The target is a bacterial ester cyclase.

Target sequence: MSSEPLKMNVRRFIEQGFNRQDMAEFDRYFSPQVVDHALPPGMPAGREGRKRFAQAFFAAFPDIHVHIEDLLAEGDRTVARWSAHGTHQGELMGIPATGKTVNLTGIAIDRFENGQSVEHWEIIDQVGLMQQLGVMPAS

Starting minibinder sequence: HDEEEDDVTRALRIAFLRMLLAYVIRKVPELASNKEASKKEAEEEFEEFEEILKKALRLVAKTDPELGARFKKLVDKIKEALREIIRRMKD

The predicted pose of the binder on its target:
């Protein structure tokens, strides 16, 4: 699998799927049985869990927008370093809307088969998010 | 009346609770051994810590009320111990 089609697939997913909150793009991008190492314990497995996790963020941050900062591909894998901004306008993880603007960063790795992500890794600065929302102390 | 809580809502609440508990676990020994802080600084840090304990207790109780009751007893003991340490500090 060449690296340019994989990078184009990631860009399309972020720009047309995530940033437009289009669940059909999630269904196109993720295998139904994707192994998602980044989901909290207790989330549904596979694509269902990834979609439900994203929907929770969309409900909490209706204006969330992701920018790709770096995008690399090698073999059947991509690495995306991203930033995101949004306004906390709905409940997130039991936290009522705060009205605060947040800026997040993260790194995602996807492994592809037949044009779909079949394995997903991601690190998100969750402590930083909670600090920006005012629900954990700044260090 | 609320319907049965779905798995996603519960999982996300537990994820947040884990972050709060990690903070609590780290913070107790810091407050207990707070040799470099003034008494006023220690009192202010303790007040912040109490707010986090209150949030954690609320989430534990929402997830499992019987565990919440047991956790409250632990929280009360931790607070009492830390208050005594701070009370004995020099002004």
């Amino acid at each position: 699998m060449s690296s340019e089609p994989l990078k184009m697939n990631v860009r399309r997913f972020i720009e047309q799927g995530f940033n437009r909150q289009d669940m059909a793009e999630f269904d196109r991008y993720f295998s139904p049985q994707v192994v998602d190492h980044a989901l909290p314990p207790g989330m549904p497995a596979g694509r269902e869990g990834r979609k439900r996790f994203a929907q929770a963020f969309f409900a909490a941050f209706p204006d969330i927008h992701v920018h790709i900062e770096d995008l690399l591909a090698e073999g059947d894998r991509t690495v995306a370093r991203w930033s995101a901004h949004g306004t906390h306008q709905g409940e997130l993880m039991g936290i009522p809307a705060t009205g605060k603007t947040v800026n997040l960063t993260g790194i995602a790795i996807d492994r592809f088969e037949n044009g779909q992500s079949v394995e997903h890794w991601e690190i998100i600065d969750q402590v930083g998010l909670m600090q920006q929302l005012g629900v954990m102390p700044a260090s | 009346h609320d319907e049965e809580e779905d798995d996603v809502t519960r999982a996300l609440r537990i994820a947040f609770l884990r972050m709060l508990l990690a903070y609590v676990i780290r913070k107790v020994p810091e407050l207990a051994s707070n040799k470099e802080a003034s008494k006023k600084e220690a009192e202010e840090e303790f007040e912040e810590f109490e707010e986090i304990l209150k949030k954690a207790l609320r989430l534990v109780a929402k997830t499992d009320p019987e565990l919440g009751a047991r956790f409250k007893k632990l929280v009360d003991k931790i607070k009492e111990a830390l208050r005594e340490i701070i009370r004995r500090m020099k002004d």

All structures and outcomes described here are computed predictions, not laboratory measurements.

What happens with A11S+A15I+F16R? In the binder's first helix, Ala11 touches the target's Gly42 and Met43, Ala15 its Pro40, and Phe16 its Met93, Ile95, Met130 and Val135. The combination is expected to hurt. No reliable binding pose emerges, plausibly because arginine brings charge into a greasy patch, though any of the three mutations could contribute.

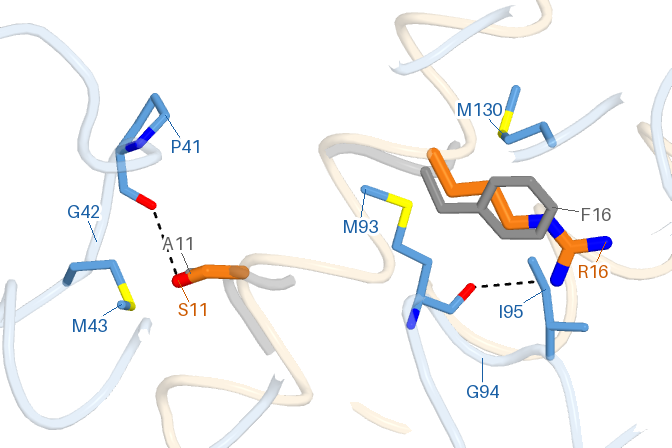
F16R and A11S near target Gly42, Met43, Met93, Ile95 and Met130, with old side chains gray, new ones orange and target residues blue. Here and below, any dashes link polar atoms that lie close in one sampled model; a bond that most other predictions lack is treated as absent in the text.

How does V8I+T63K fare? Binder Val8 rests against the target's Met43, Pro44 and Arg52, while Thr63, in the second helix, has no lasting contact. The calculation disfavors the pair and cannot place the binder with confidence. Isoleucine may be too bulky for valine's spot.

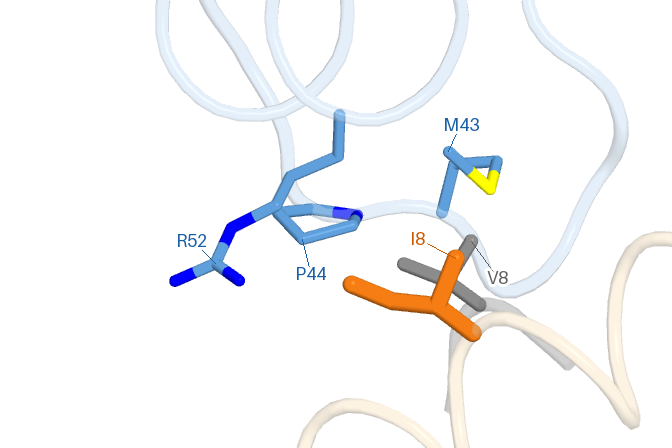
V8I beside target Met43, Pro44 and Arg52.

What about Y23F, which removes the hydroxyl from a first-helix tyrosine lying against target Met136 and Pro137? It is inferior by the score, and the pose becomes uncertain. The hydroxyl seems useful in this setting, although the contacts do not show why.

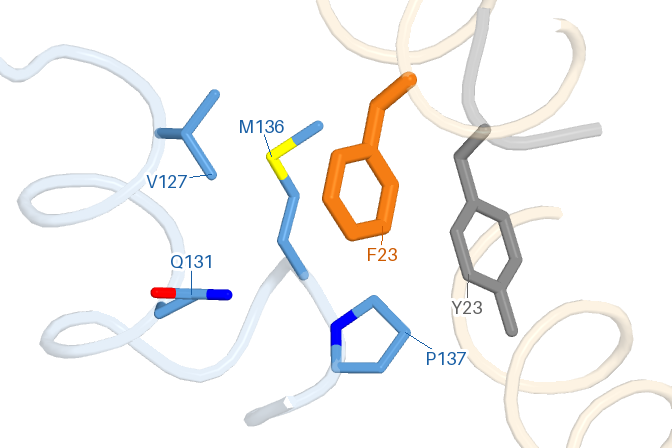
Y23F among target Val127, Gln131, Met136 and Pro137.

What does D6K+V8F+N34D do? Binder Asp6 forms a salt bridge from a loop to target Arg52, which Val8 also touches; Asn34, in another loop, has no steady partner. This variant is expected to hurt, and it yields no dependable pose. Lysine could repel the arginine, or phenylalanine could crowd the site.

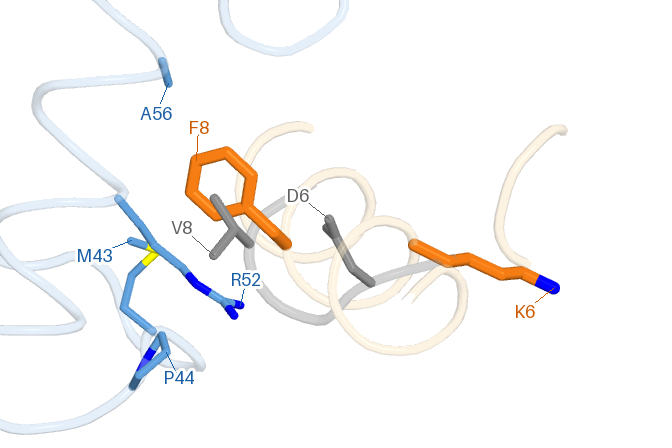
V8F and D6K with target Met43, Pro44, Arg52 and Ala56.

How does A11R compare, at the binder alanine facing target Gly42 and Met43? It is strongly disfavored by the calculation. No clear binding mode remains, suggesting that this close approach cannot accommodate a long, charged side chain.

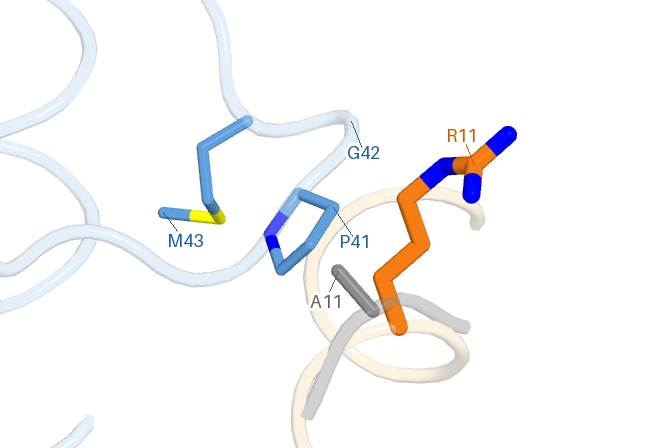
A11R next to target Pro41, Gly42 and Met43.

Does R88K matter, at a third-helix arginine with no regular target contact? The score is essentially unchanged. Lysine keeps the charge and likewise stays off the interface. The starting sequence remains the working design.

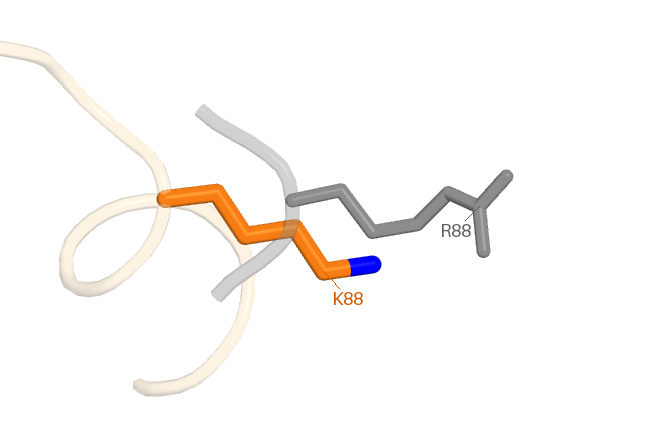
R88K, with no target residue close enough to draw.

What comes of A15H+A37V+E45K? Binder Ala15 touches target Pro40, while Ala37 in a loop and Glu45 in the second helix have no stable contacts. The variant is favored by the calculation and becomes the working design.

His15 keeps the Pro40 contact, reaches target Met93 and hydrogen-bonds to target Gln126. A ring that can both pack and bond is a plausible source of the gain, though it is not tested alone. Val37 stays clear, and Lys45 grazes target Pro137 and Ala138. Elsewhere, binder Arg13 forms a salt bridge with target Glu91, and binder Glu4 takes over from Asp6 in pairing with target Arg52, while nearing the target's like-charged Glu48.

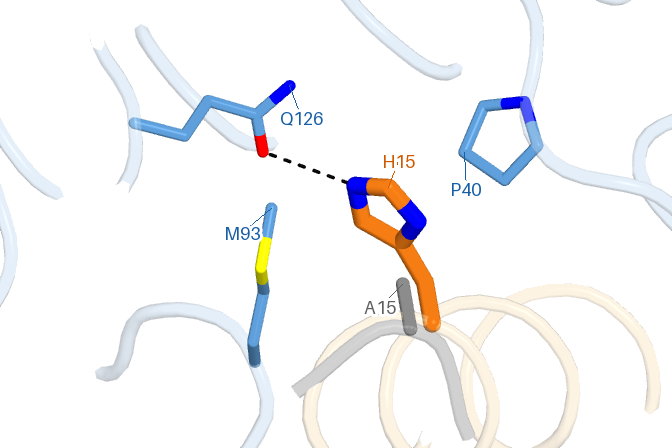
A15H with target Pro40, Met93 and Gln126.

Where does V8Q+Y23W lead? Binder Val8 still meets target Met43, Pro44 and Arg52, and Tyr23 now touches the target's Val127 and Met136 and hydrogen-bonds to its Gln131. The result is far inferior by the score, with no trustworthy pose. Glutamine may be too polar for its site, or tryptophan too large.

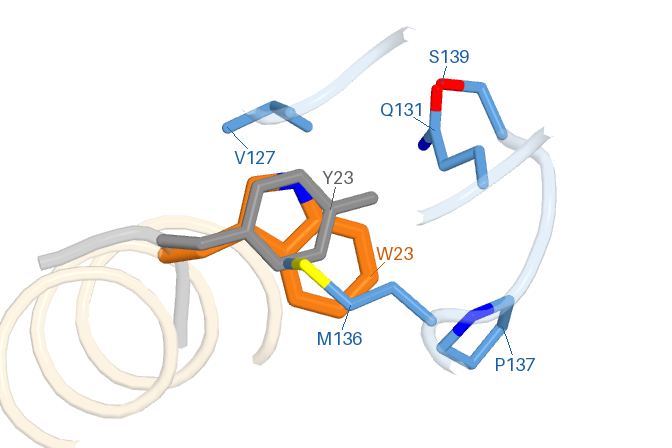
Y23W near target Val127, Gln131, Met136 and Pro137.

What is the effect of M19L, where a first-helix methionine lies against target Gln126 and Met130? It is expected to make little difference and is not kept. Leucine retains only Gln126, and binder Glu4 loses its salt bridge, so the lost contacts may be dispensable.

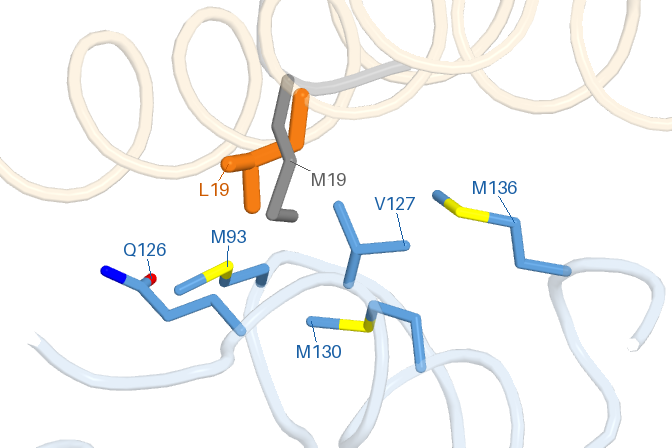
M19L among target Met93, Gln126, Val127, Met130 and Met136.

How about R18I+E48M? Binder Arg18, in the first helix, leans on target Pro41, and Glu48, in the second, skims target Pro137. The calculation disfavors this variant. Met48 settles against Pro137, but Ile18 has no steady target contact, so the loss at position 18 may outweigh the new packing.

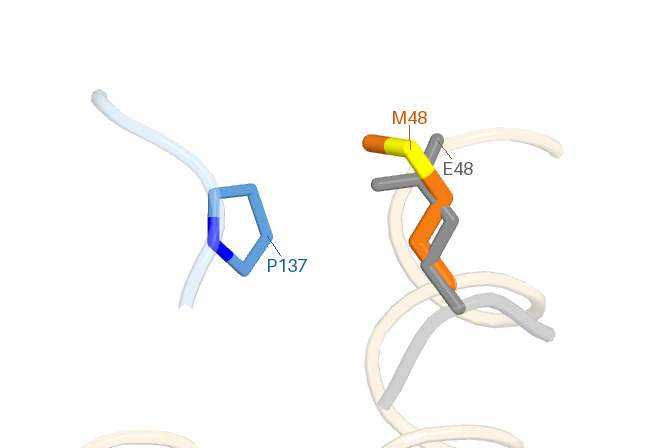
E48M beside target Pro137.

What follows from I52Y, at a second-helix isoleucine touching only target Pro137? The mutation is expected to help and joins the working design. Tyr52 spans target Val135, Met136 and Pro137, and binder Tyr23 gains a hydrogen bond to the Pro137 backbone, although binder Lys27 lets go of target Ser139. The broad ring probably covers this nonpolar loop more fully.

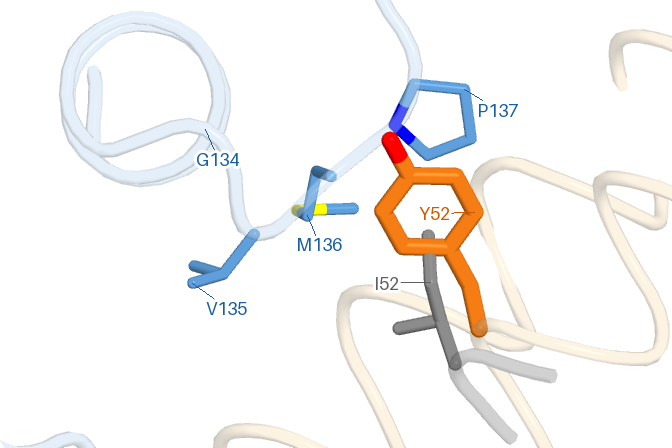
I52Y along target Gly134, Val135, Met136 and Pro137.

And L12Y+Y52D? Binder Leu12, in the first helix, nestles among target Met43, Phe53 and Met93, while Tyr52 covers the loop just described. The pair is expected to hurt badly, and the binder has no settled placement. Tyrosine may overfill the leucine's site, and aspartate puts charge where a ring met nonpolar surface.

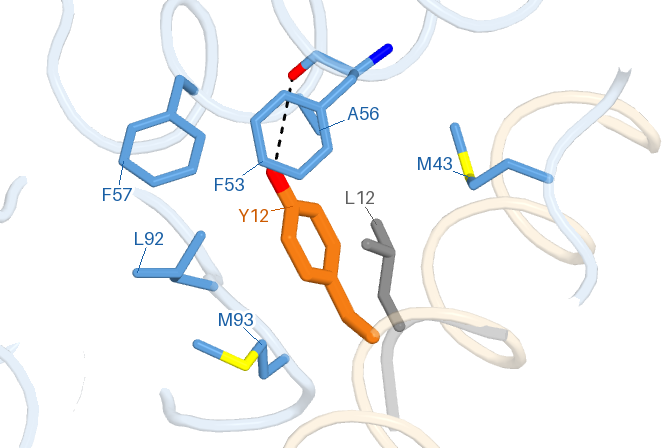
L12Y among target Met43, Phe53, Phe57 and Met93.

What does the calculation make of Y23F+F49Y? Binder Tyr23 touches target Val127, Met136 and Pro137, bonding to the proline's backbone, and second-helix Phe49 also meets Pro137. The variant is superior by the score, and both mutations carry forward.

Phe23 gives up the hydrogen bond but keeps its neighbors and adds target Ser139. Tyr49 touches Pro137 and Ser139 and bonds to the serine's backbone. Since Y23F alone was disfavored earlier, its effect seems to depend on context: Tyr49, perhaps with Tyr52, may now secure the loop.

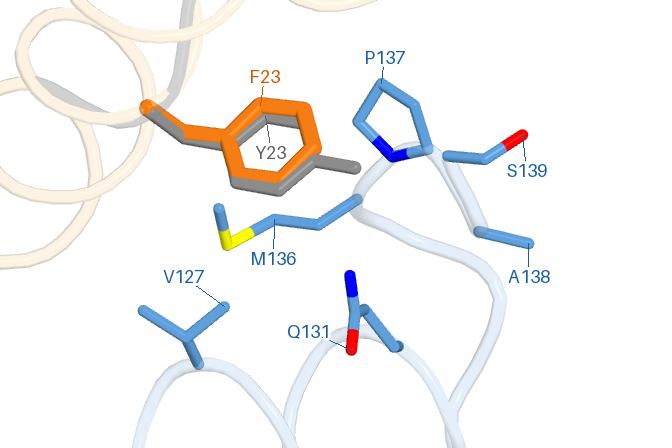
Y23F with target Val127, Met136, Pro137 and Ser139.

Does I14A change anything, at a first-helix residue lacking a steady target contact? The calculation is about indifferent, so Ile14 stays. Alanine has no partner either, and although binder Glu4 gains a contact with target Arg52, bulk at position 14 appears unimportant.

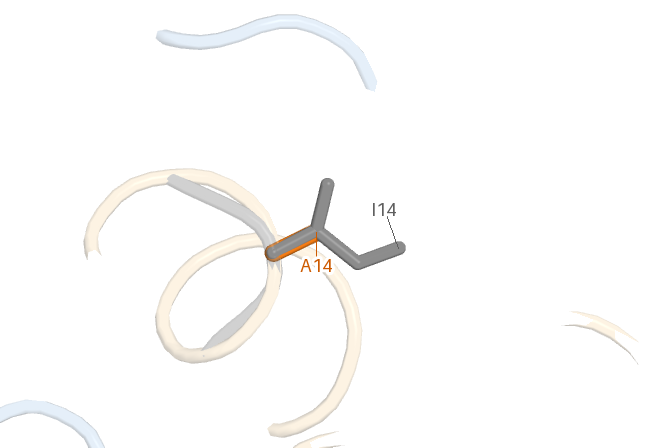
I14A, with no target residue within drawing range.

How does T63K+R70E turn out? Neither binder Thr63 nor third-helix Arg70 consistently touches the target. The pair is favored by the calculation and enters the working design. Lys63 only brushes target Glu91, Glu70 stays away, and binder Leu59 now meets target Pro96. Binder Glu4 also leaves the target's Glu48, while some first-helix packing is lost. Better charge matching may contribute, but the contacts explain little, and T63K was earlier part of a disfavored pair.

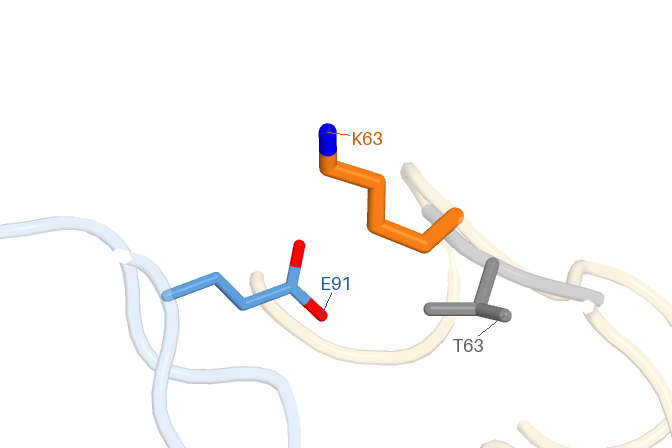
T63K near target Glu91, with the old binder laid onto the new pose.

What results from H15F+F23Y? Binder His15 touches target Pro40 and Met93 and bonds to Gln126, while Phe23 meets target Val127, Met136, Pro137 and Ser139. This variant is inferior by the score. Phe15 keeps the same neighbors without the hydrogen bond; Tyr23 regains its bond to Pro137 but loses Ser139. The histidine's bond may be the costlier loss, though the two mutations are not separated.

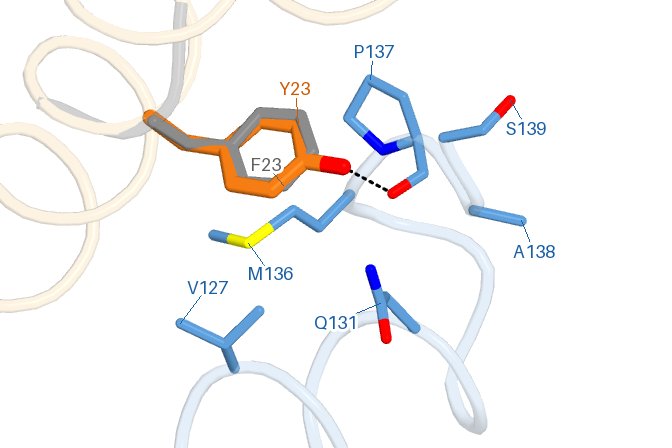
F23Y beside target Val127, Met136, Pro137 and Ser139.

What about L17G, at a first-helix leucine with no persistent target contact? The calculation strongly disfavors it. Glycine makes no contact either, yet binder Arg13, Phe23 and Leu59 lose target Glu91, Ser139 and Pro96, respectively. Glycine probably loosens the helix or its packing within the binder, shifting the binding face.

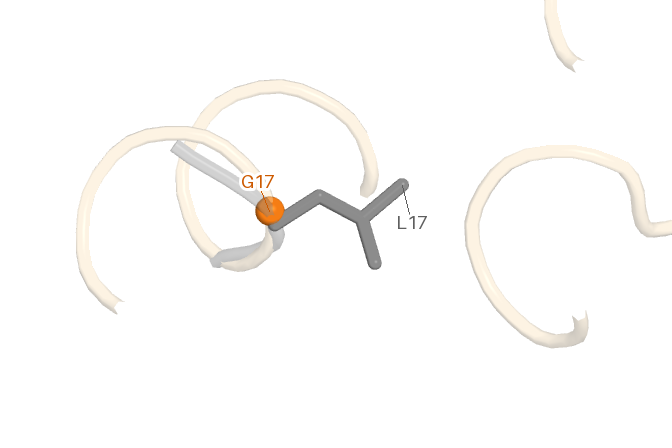
L17G, with no target residue near enough to show.

The best design overall carries A15H+Y23F+A37V+E45K+F49Y+I52Y+T63K+R70E. It is far superior to the start by the score, and its interface is predicted with confidence.

Final sequence: HDEEEDDVTRALRIHFLRMLLAFVIRKVPELASNKEVSKKEAEEKFEEYEEYLKKALRLVAKKDPELGAEFKKLVDKIKEALREIIRRMKD

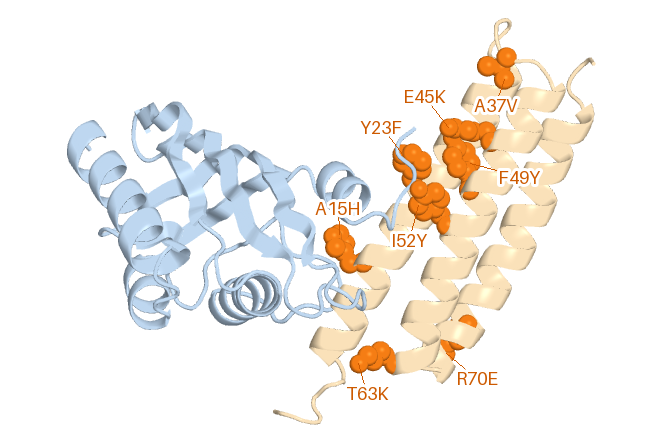
The final complex, with the target pale blue, the binder pale orange and side chains that differ from the start as orange spheres.

Against this target, the predictions favor a largely nonpolar first helix. Binder Val8 and a small Ala11 fit the target's Gly42 to Pro44 loop, Leu12 and Phe16 cover the greasy surface around its Met93, and methionine or leucine serves at position 19. Polar groups are favored where they have partners: binder His15 with target Gln126, and binder Arg13 with target Glu91.

Along the target's Val135 to Ser139 loop, the predictions favor aromatic rings at binder positions 23, 49 and 52, with Leu20 alongside and with Lys45 and Tyr49 hydrogen-bonding to Ser139. They argue against arginine at binder position 11 and glycine at 17, even though the latter is off the interface. Less certainly, because these mutations came in combinations, they disfavor larger or polar residues at 8, tyrosine at 12, and charge at 16 or 52.